Side-chain replacements in a minibinder against YjbR

The target is the YjbR protein from Promicromonosporaceae.

Target sequence: MATYDDVARLALALPETTEGMSWRHRAWSVAGKSFAWERPFSKADIKRFGDEPVPAGPILGVMVDDLGDKEAVLAEARPGYFTIPHFNGFPAVLVQLDVVSDADLREALVDAWLAKAPSDLAERHADELG

Starting binder sequence: QKLAKLKFSEEDYESEEGRKKIVDEILSRLKEKGIELSEEQEKALKRQPDNPDDFDPQIVLYFMEQI

The predicted pose of the binder on its target:
Amino acid sequence: MATYDDVARLALALPETTEGMSWRHRAWSVAGKSFAWERPFSKADIKRFGDEPVPAGPILGVMVDDLGDKEAVLAEARPGYFTIPHFNGFPAVLVQLDVVSDADLREALVDAWLAKAPSDLAERHADELG
Amino acid sequence: QKLAKLKFSEEDYESEEGRKKIVDEILSRLKEKGIELSEEQEKALKRQPDNPDDFDPQIVLYFMEQI
Repeated sequence: MATYDDVARLALALPETTEGMSWRHRAWSVAGKSFAWERPFSKADIKRFGDEPVPAGPILGVMVDDLGDKEAVLAEARPGYFTIPHFNGFPAVLVQLDVVSDADLREALVDAWLAKAPSDLAERHADELG
Repeated sequence: QKLAKLKFSEEDYESEEGRKKIVDEILSRLKEKGIELSEEQEKALKRQPDNPDDFDPQIVLYFMEQI
């Protein structure tokens, strides 16, 4: 189980990452581009689940490189990874922090950072970040 | 935040009218740059003003970053 404070600690360990508030929720950015953010469900999101279980606990949004990578990540069916209809056409996935493994959470944040970092910065750190 | 680049304040995000202005400005600038959105992407952006419960600032910011 991870918390939003765990996410903040992991994200802020990434090179040149800053934490800010994006309209009432924490967001983590590199070079002014958000790659991860606190994403609790709205009432509309919950409604769209209908009779299906709503993922419980803190929900994290993370960027992926493009819609193809989004599809690939979701097809792996890792525990805690999902999307919602409101995110259709948007290259991001949602992560259920109560379910995701520590290794997968760290990988999600590193990959999201790499998706948004300027190419020269990403290149300098790619080997050490994995 | 990134929205300062488009001359919008956080107060502009508090109302449906403000959210519509932001989305319309982003769409206009993407057209000026010749950036084509897929039908799915355009739908994602256009549904952001409709309901404050459905507004996702990170979706808006993503499309703004393409400018």

None of these binders has been made or assayed; their structures and all effects on binding are predictions.

The first variant carries A44L, in the binder's third helix, and is computed to be favorable. Alanine only grazes target N88, whereas leucine reaches target G89 and F90. Better cover of this aromatic patch probably explains the gain, which comes even though binder E65 loses its salt bridge to target K116. The variant becomes the baseline, the design on which further replacements are made and judged.

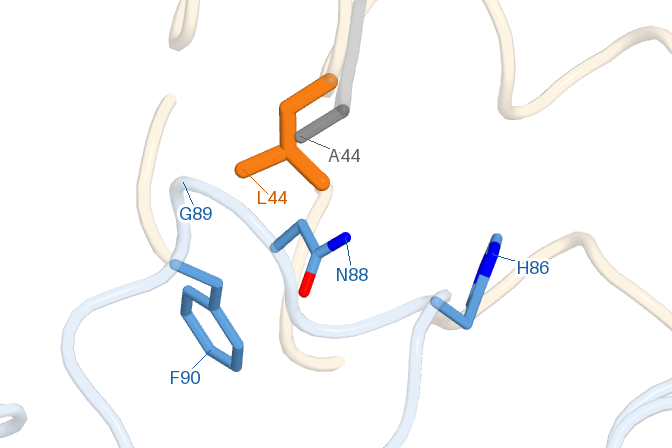
A44L beside target H86, N88, G89 and F90, with the old side chain gray, the new one orange and target residues blue. Here and below, any dashes link polar atoms that lie close in one sampled model; some don't hold up in repeat predictions, and the text doesn't count them.

The pair D54W and D56E, in the loop before the binder's fourth helix, is computed to be unfavorable. Tryptophan lies against target P85 and H86, but gives up the aspartate's salt bridge to target R48 and the backbone hydrogen bond to H86. Since binder E56 preserves the pairing with target R39, position 54 is the likelier source of the penalty.

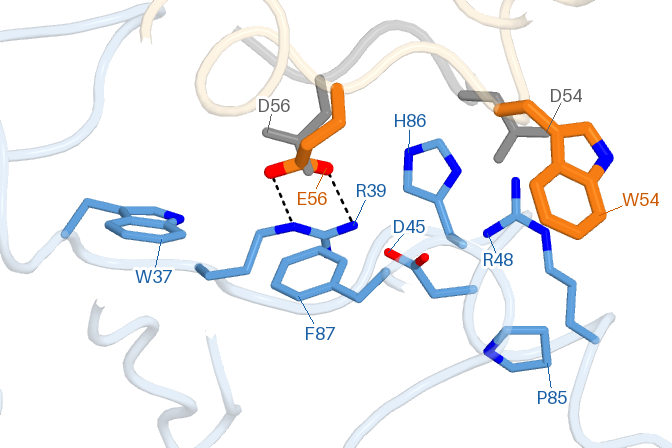
D54W and D56E with target R39, R48, P85, H86 and F87.

Combining Y13M, D54E and Q58R is also computed to be unfavorable. Methionine still meets target W23 and glutamate still pairs with target R48, but position 54 lets go of target H86. In the fourth helix, arginine trades glutamine's hydrogen bonds to target S22 and S34 for one to the S22 backbone. Either loss could matter.

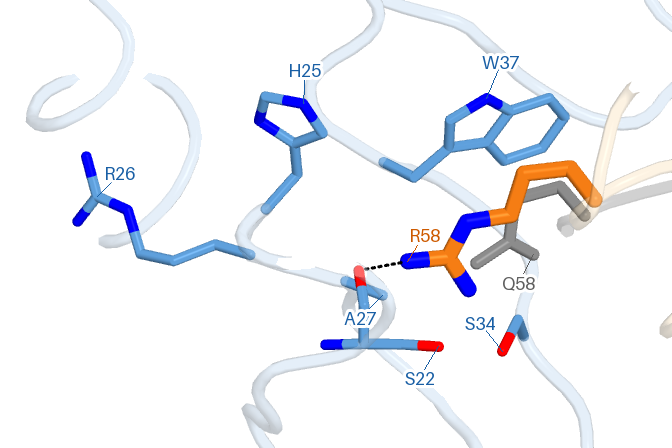
Q58R near target S22, S34 and W37.

With K7P in an early loop and Y13S in the first helix, the result is computed to be favorable, and both replacements enter the baseline. Position 7 has no lasting contact with the target before or after, and serine rests against target W23 as tyrosine does. The contacts do not explain the improvement.

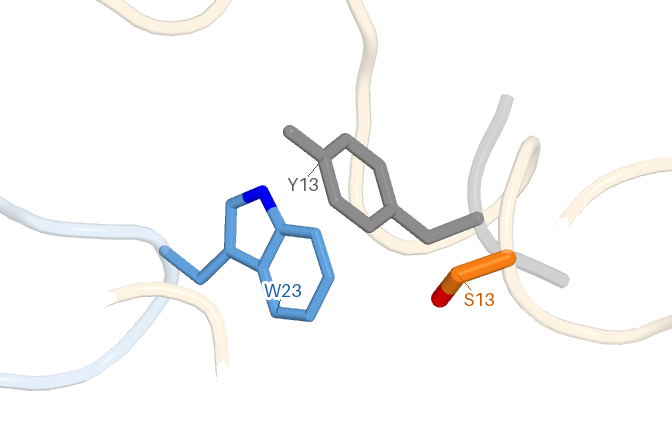
Y13S beside target W23.

K20Q, in the binder's second helix, is computed to be roughly neutral. Neither lysine nor glutamine engages the target here, which fits the indifference to charge. The baseline keeps K20.

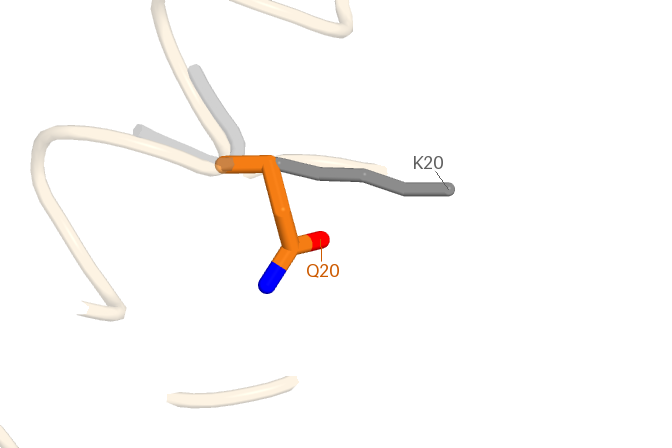
K20Q, with no target residue near enough to be drawn.

A variant bearing L6Y, D54Y, I59D and Y62R is computed to be strongly unfavorable. It has no reliable placement on the target, so only the old contacts can be read. Binder L6 touches target W23 and binder D54 pairs with target R48, while I59 and Y62 of the fourth helix together cover target M63, F87, F90 and P91. Putting two charges on that nonpolar surface is plausibly costly, because they would shed water with little in return.

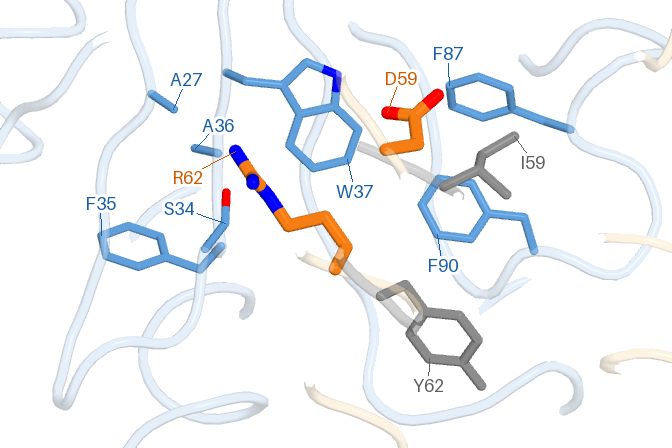
Y62R and I59D laid onto the baseline pose, near target W37, F87 and F90.

For D54Q, D56Y, P57L and Y62W together, the effect is computed to be strongly unfavorable, again without a dependable bound structure. The replacements remove both binder carboxylates that pair with target R48 and R39, along with the proline against target W23. Losing both salt bridges is a reasonable explanation, though no replacement is isolated.

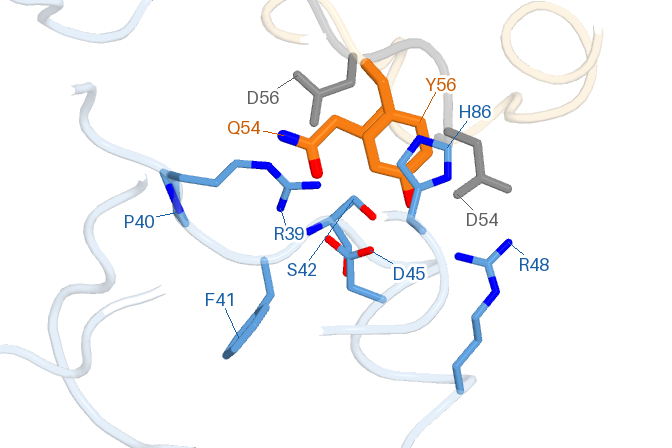
D54Q and D56Y laid onto the baseline pose, near target R39, R48 and H86.

The set S15T, E36K and Y62W is computed to make little difference and is not retained. Binder loop positions 15 and 36 form no steady contacts, and tryptophan covers the same target residues as tyrosine: M63, F90 and P91. This patch appears to accept either aromatic ring, which suggests that the preceding variant suffers mainly from its other replacements.

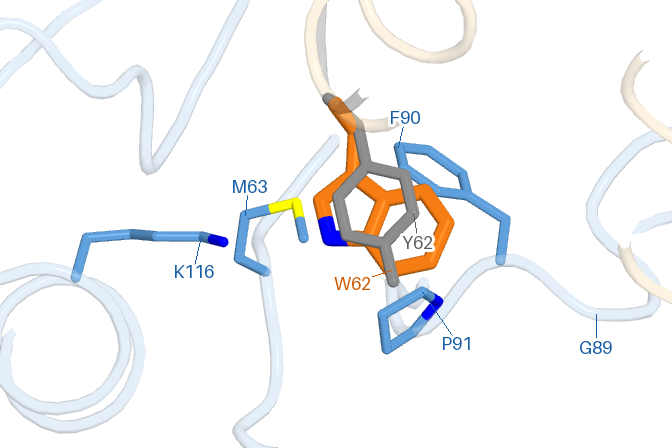
Y62W against target M63, F90 and P91.

E10Q with Q58R is computed to be strongly unfavorable. In the first helix, glutamine stays against target W23 but cannot form glutamate's salt bridge to target R24. Arginine at 58 maintains contact with target S22 and W37 but, as before, lacks the hydrogen bond to target S34. Each replacement removes a polar interaction, and their shares of the penalty cannot be separated.

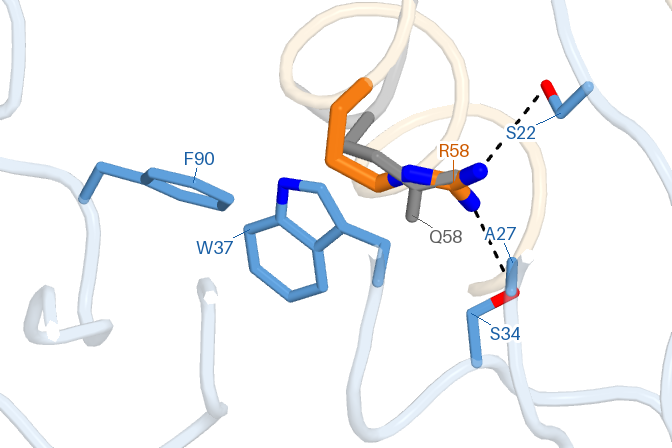
Q58R among target S22, A27, S34, W37 and F90.

When L44M accompanies D54N, the outcome is computed to be unfavorable. Methionine reaches target F90 much as leucine does. Asparagine is close to aspartate in shape, but offers target R48 a neutral hydrogen bond in place of a salt bridge, and keeps only the backbone bond to target H86. The charge at 54 thus seems worth having, despite the nearby negative charge of target D45.

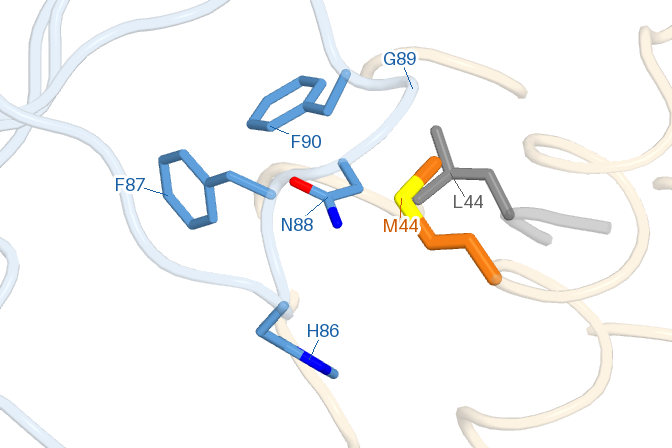
L44M beside target H86, G89 and F90.

Two replacements in the fourth helix, L61T and Y62R, are computed to be strongly unfavorable, and no trustworthy pose emerges. In the baseline, binder L61 merely brushes target S34, whereas binder Y62 lies across target M63, F90 and P91. Exchanging that ring for a flexible, charged chain is the more probable cause.

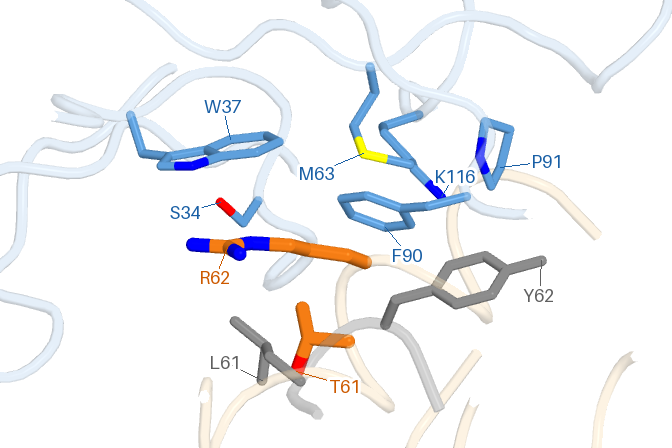
Y62R and L61T laid onto the baseline pose, near target S34, M63, F90 and P91.

The combination of D53Q, D54F and L61T is computed to be strongly unfavorable. The backbone hydrogen bond at binder position 53 moves from target S42 to R48, and threonine gains a hydrogen bond to target S22. Phenylalanine remains against target H86, but without the backbone bond to it or the salt bridge to R48. The new contacts apparently cannot make up for the loop's original polar ones.

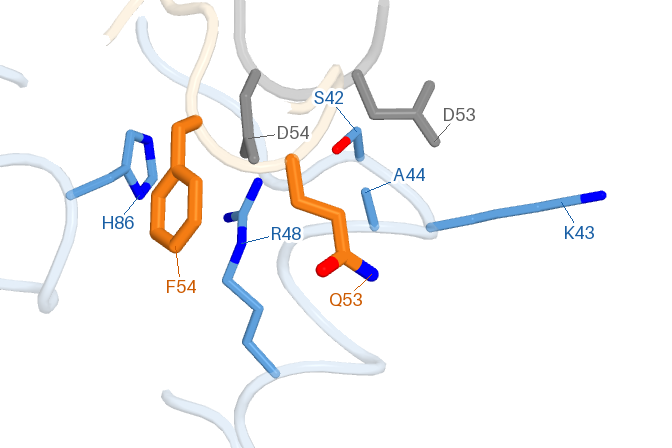
D54F and D53Q with target S42, A44, R48 and H86.

Making D54E and Q58N together is computed to be unfavorable. Both preserve the functional group and alter its reach by one methylene. The longer glutamate holds the salt bridge to target R48 but no longer nestles against target H86; the shorter asparagine bonds to target S22 but not S34. Side-chain length evidently may matter at one or both sites.

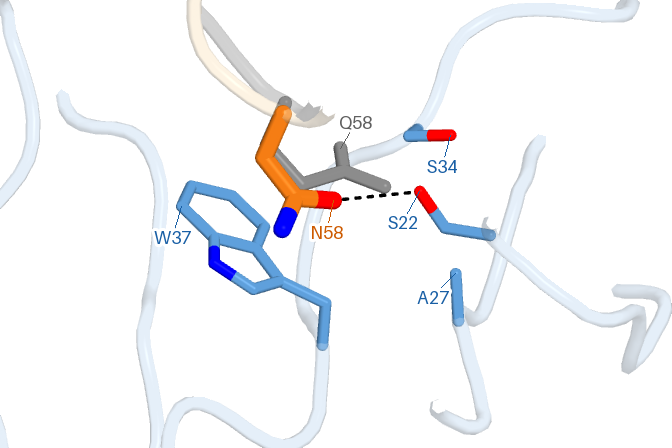
Q58N near target S22, A27, S34 and W37.

The variant with D53K, D56H and Q58Y is computed to be strongly unfavorable and cannot be placed on the target with confidence. It strips two negative charges from the binder loop, including the partner of target R39, and puts a bulky ring where glutamine bridges target S22 and S34. Poorer charge matching and crowding are both possible causes.

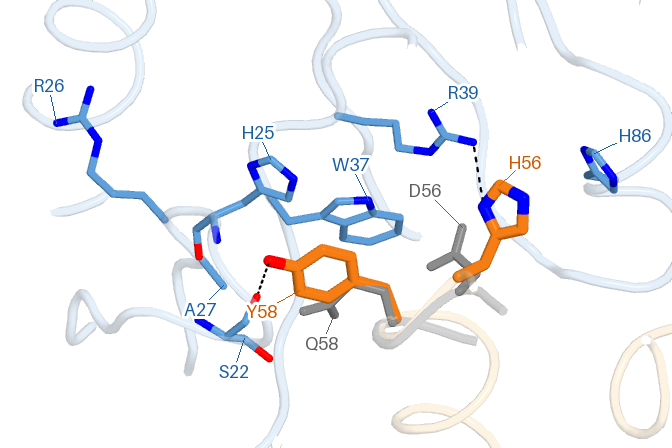
Q58Y and D56H laid onto the baseline pose, near target S22, W37, R39 and H86.

Taken together, Q1S, D24N, E40I and Y62W are computed to be favorable, and all four pass into the baseline. Binder positions 1 and 24 have no persistent target contact. In the third helix, isoleucine touches target N88 where glutamate touches G89, and binder W62 keeps the tyrosine's partners. Binder Q41 and R47 gain hydrogen bonds to target G89 and H86, but these also appear in the neutral variant containing Y62W, so the source of the gain is uncertain.

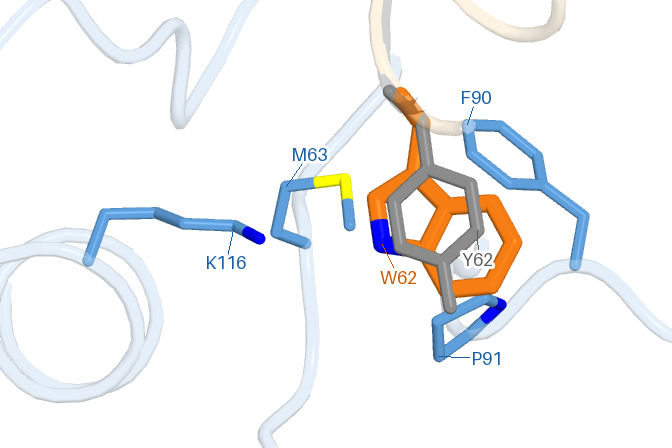
Y62W with target M63, F90, P91 and K116.

K5R, near the binder's amino terminus, and P49A, in its third helix, are jointly computed to be favorable and are carried forward. Neither position holds a steady contact with the target, so the interface offers no explanation. Alanine generally suits a helix better than proline, and an effect on the binder's own fold is conceivable.

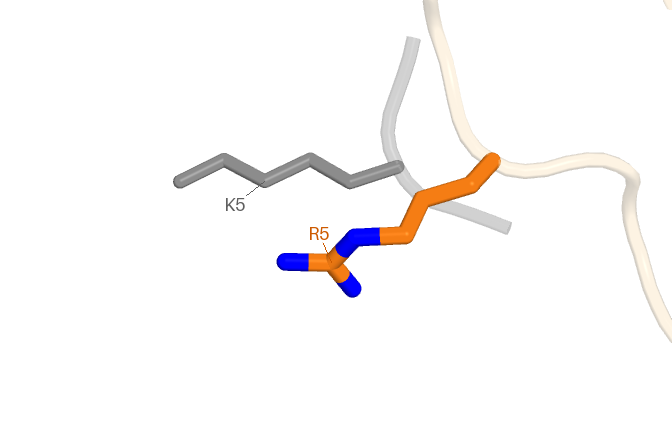
K5R, with no target residue close enough to show.

Adding K2L, E14Y and M64I is computed to be favorable, and this variant becomes the baseline. None of the old side chains engages the target steadily; of the new ones, leucine just reaches target G32 and tyrosine skims target W23. Contacts around W23 also rearrange: binder L3 moves against it as F8 leaves, binder E10 hydrogen-bonds to its backbone, and binder S13 trades packing for a hydrogen bond. This may account for the gain, although binder Q58 loses its bond to target S22.

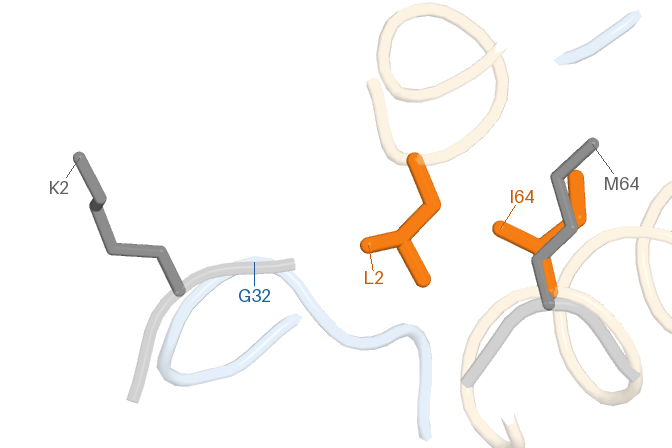
K2L and M64I, with the old binder laid onto the new pose and target G32 drawn.

The effect of S13Y, I40E and P57I is computed to be about neutral, leaving the baseline unchanged. Tyrosine exchanges serine's hydrogen bond to target W23 for packing, and isoleucine at 57 meets that ring as proline does. Glutamate at 40 touches target N88 and G89 and bonds to the G89 backbone. These sites seem tolerant, unless opposing effects cancel.

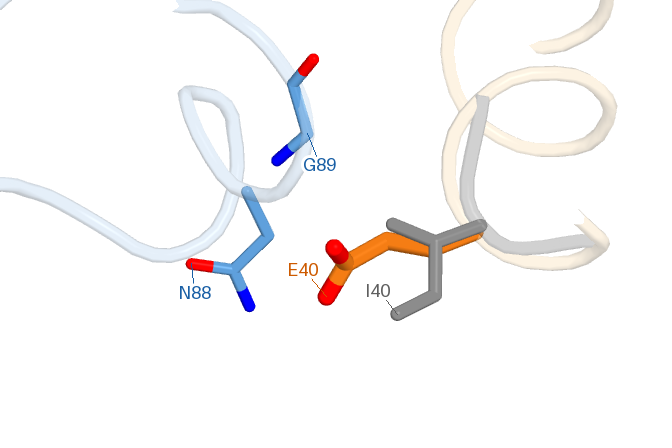
I40E beside target N88 and G89.

L44Y paired with P57V is computed to be strongly unfavorable. Tyrosine keeps contact with target F90 and bonds to the backbone of target H86, while valine stays against target W23. Elsewhere, binder I40 leaves target N88, and binder E10 and S13 lose their hydrogen bonds to W23. Because the similar isoleucine appears tolerated at 57, an oversized residue at 44 is the likelier cause.

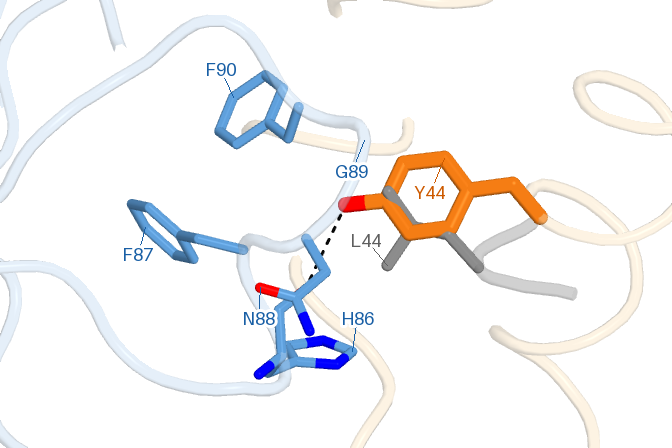
L44Y among target H86, F87, N88, G89 and F90.

The best design overall is the baseline reached with K2L, E14Y and M64I, which also carries Q1S, K5R, K7P, Y13S, D24N, E40I, A44L, P49A and Y62W. It is computed to be far more favorable than the start, and its interface is predicted with confidence.

Final binder sequence: SLLARLPFSEEDSYSEEGRKKIVNEILSRLKEKGIELSEIQEKLLKRQADNPDDFDPQIVLWFIEQI

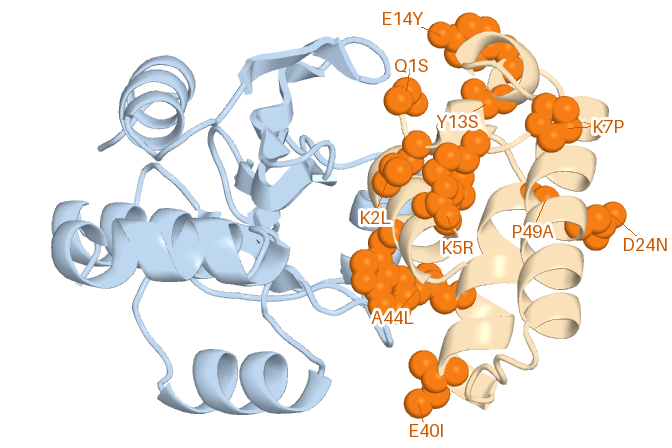
The whole final complex, with the target pale blue, the binder pale orange and side chains that differ from the start as orange spheres.

Against this target, the predictions favor nonpolar cover of the surface around target F90: leucine at binder position 44, isoleucine at 59, and tyrosine or tryptophan at 62. They favor an acidic binder loop, with D54 meeting target R48 and H86 and D56 meeting target R39, and a glutamine at 58 that lies on target W37 and bonds to target S34. Every variant altering 54 or 58 fares worse, though always with other replacements present. Binder Q41, R47 and Q48 add hydrogen bonds at target G89 and H86, while binder L3, E10, S13, F55 and P57 surround target W23, where more than one arrangement seems acceptable. The predictions argue against charges at 59 or 62, large rings at 44 or 54, removal of the loop's carboxylates, and even small changes in reach at 54 and 58 together.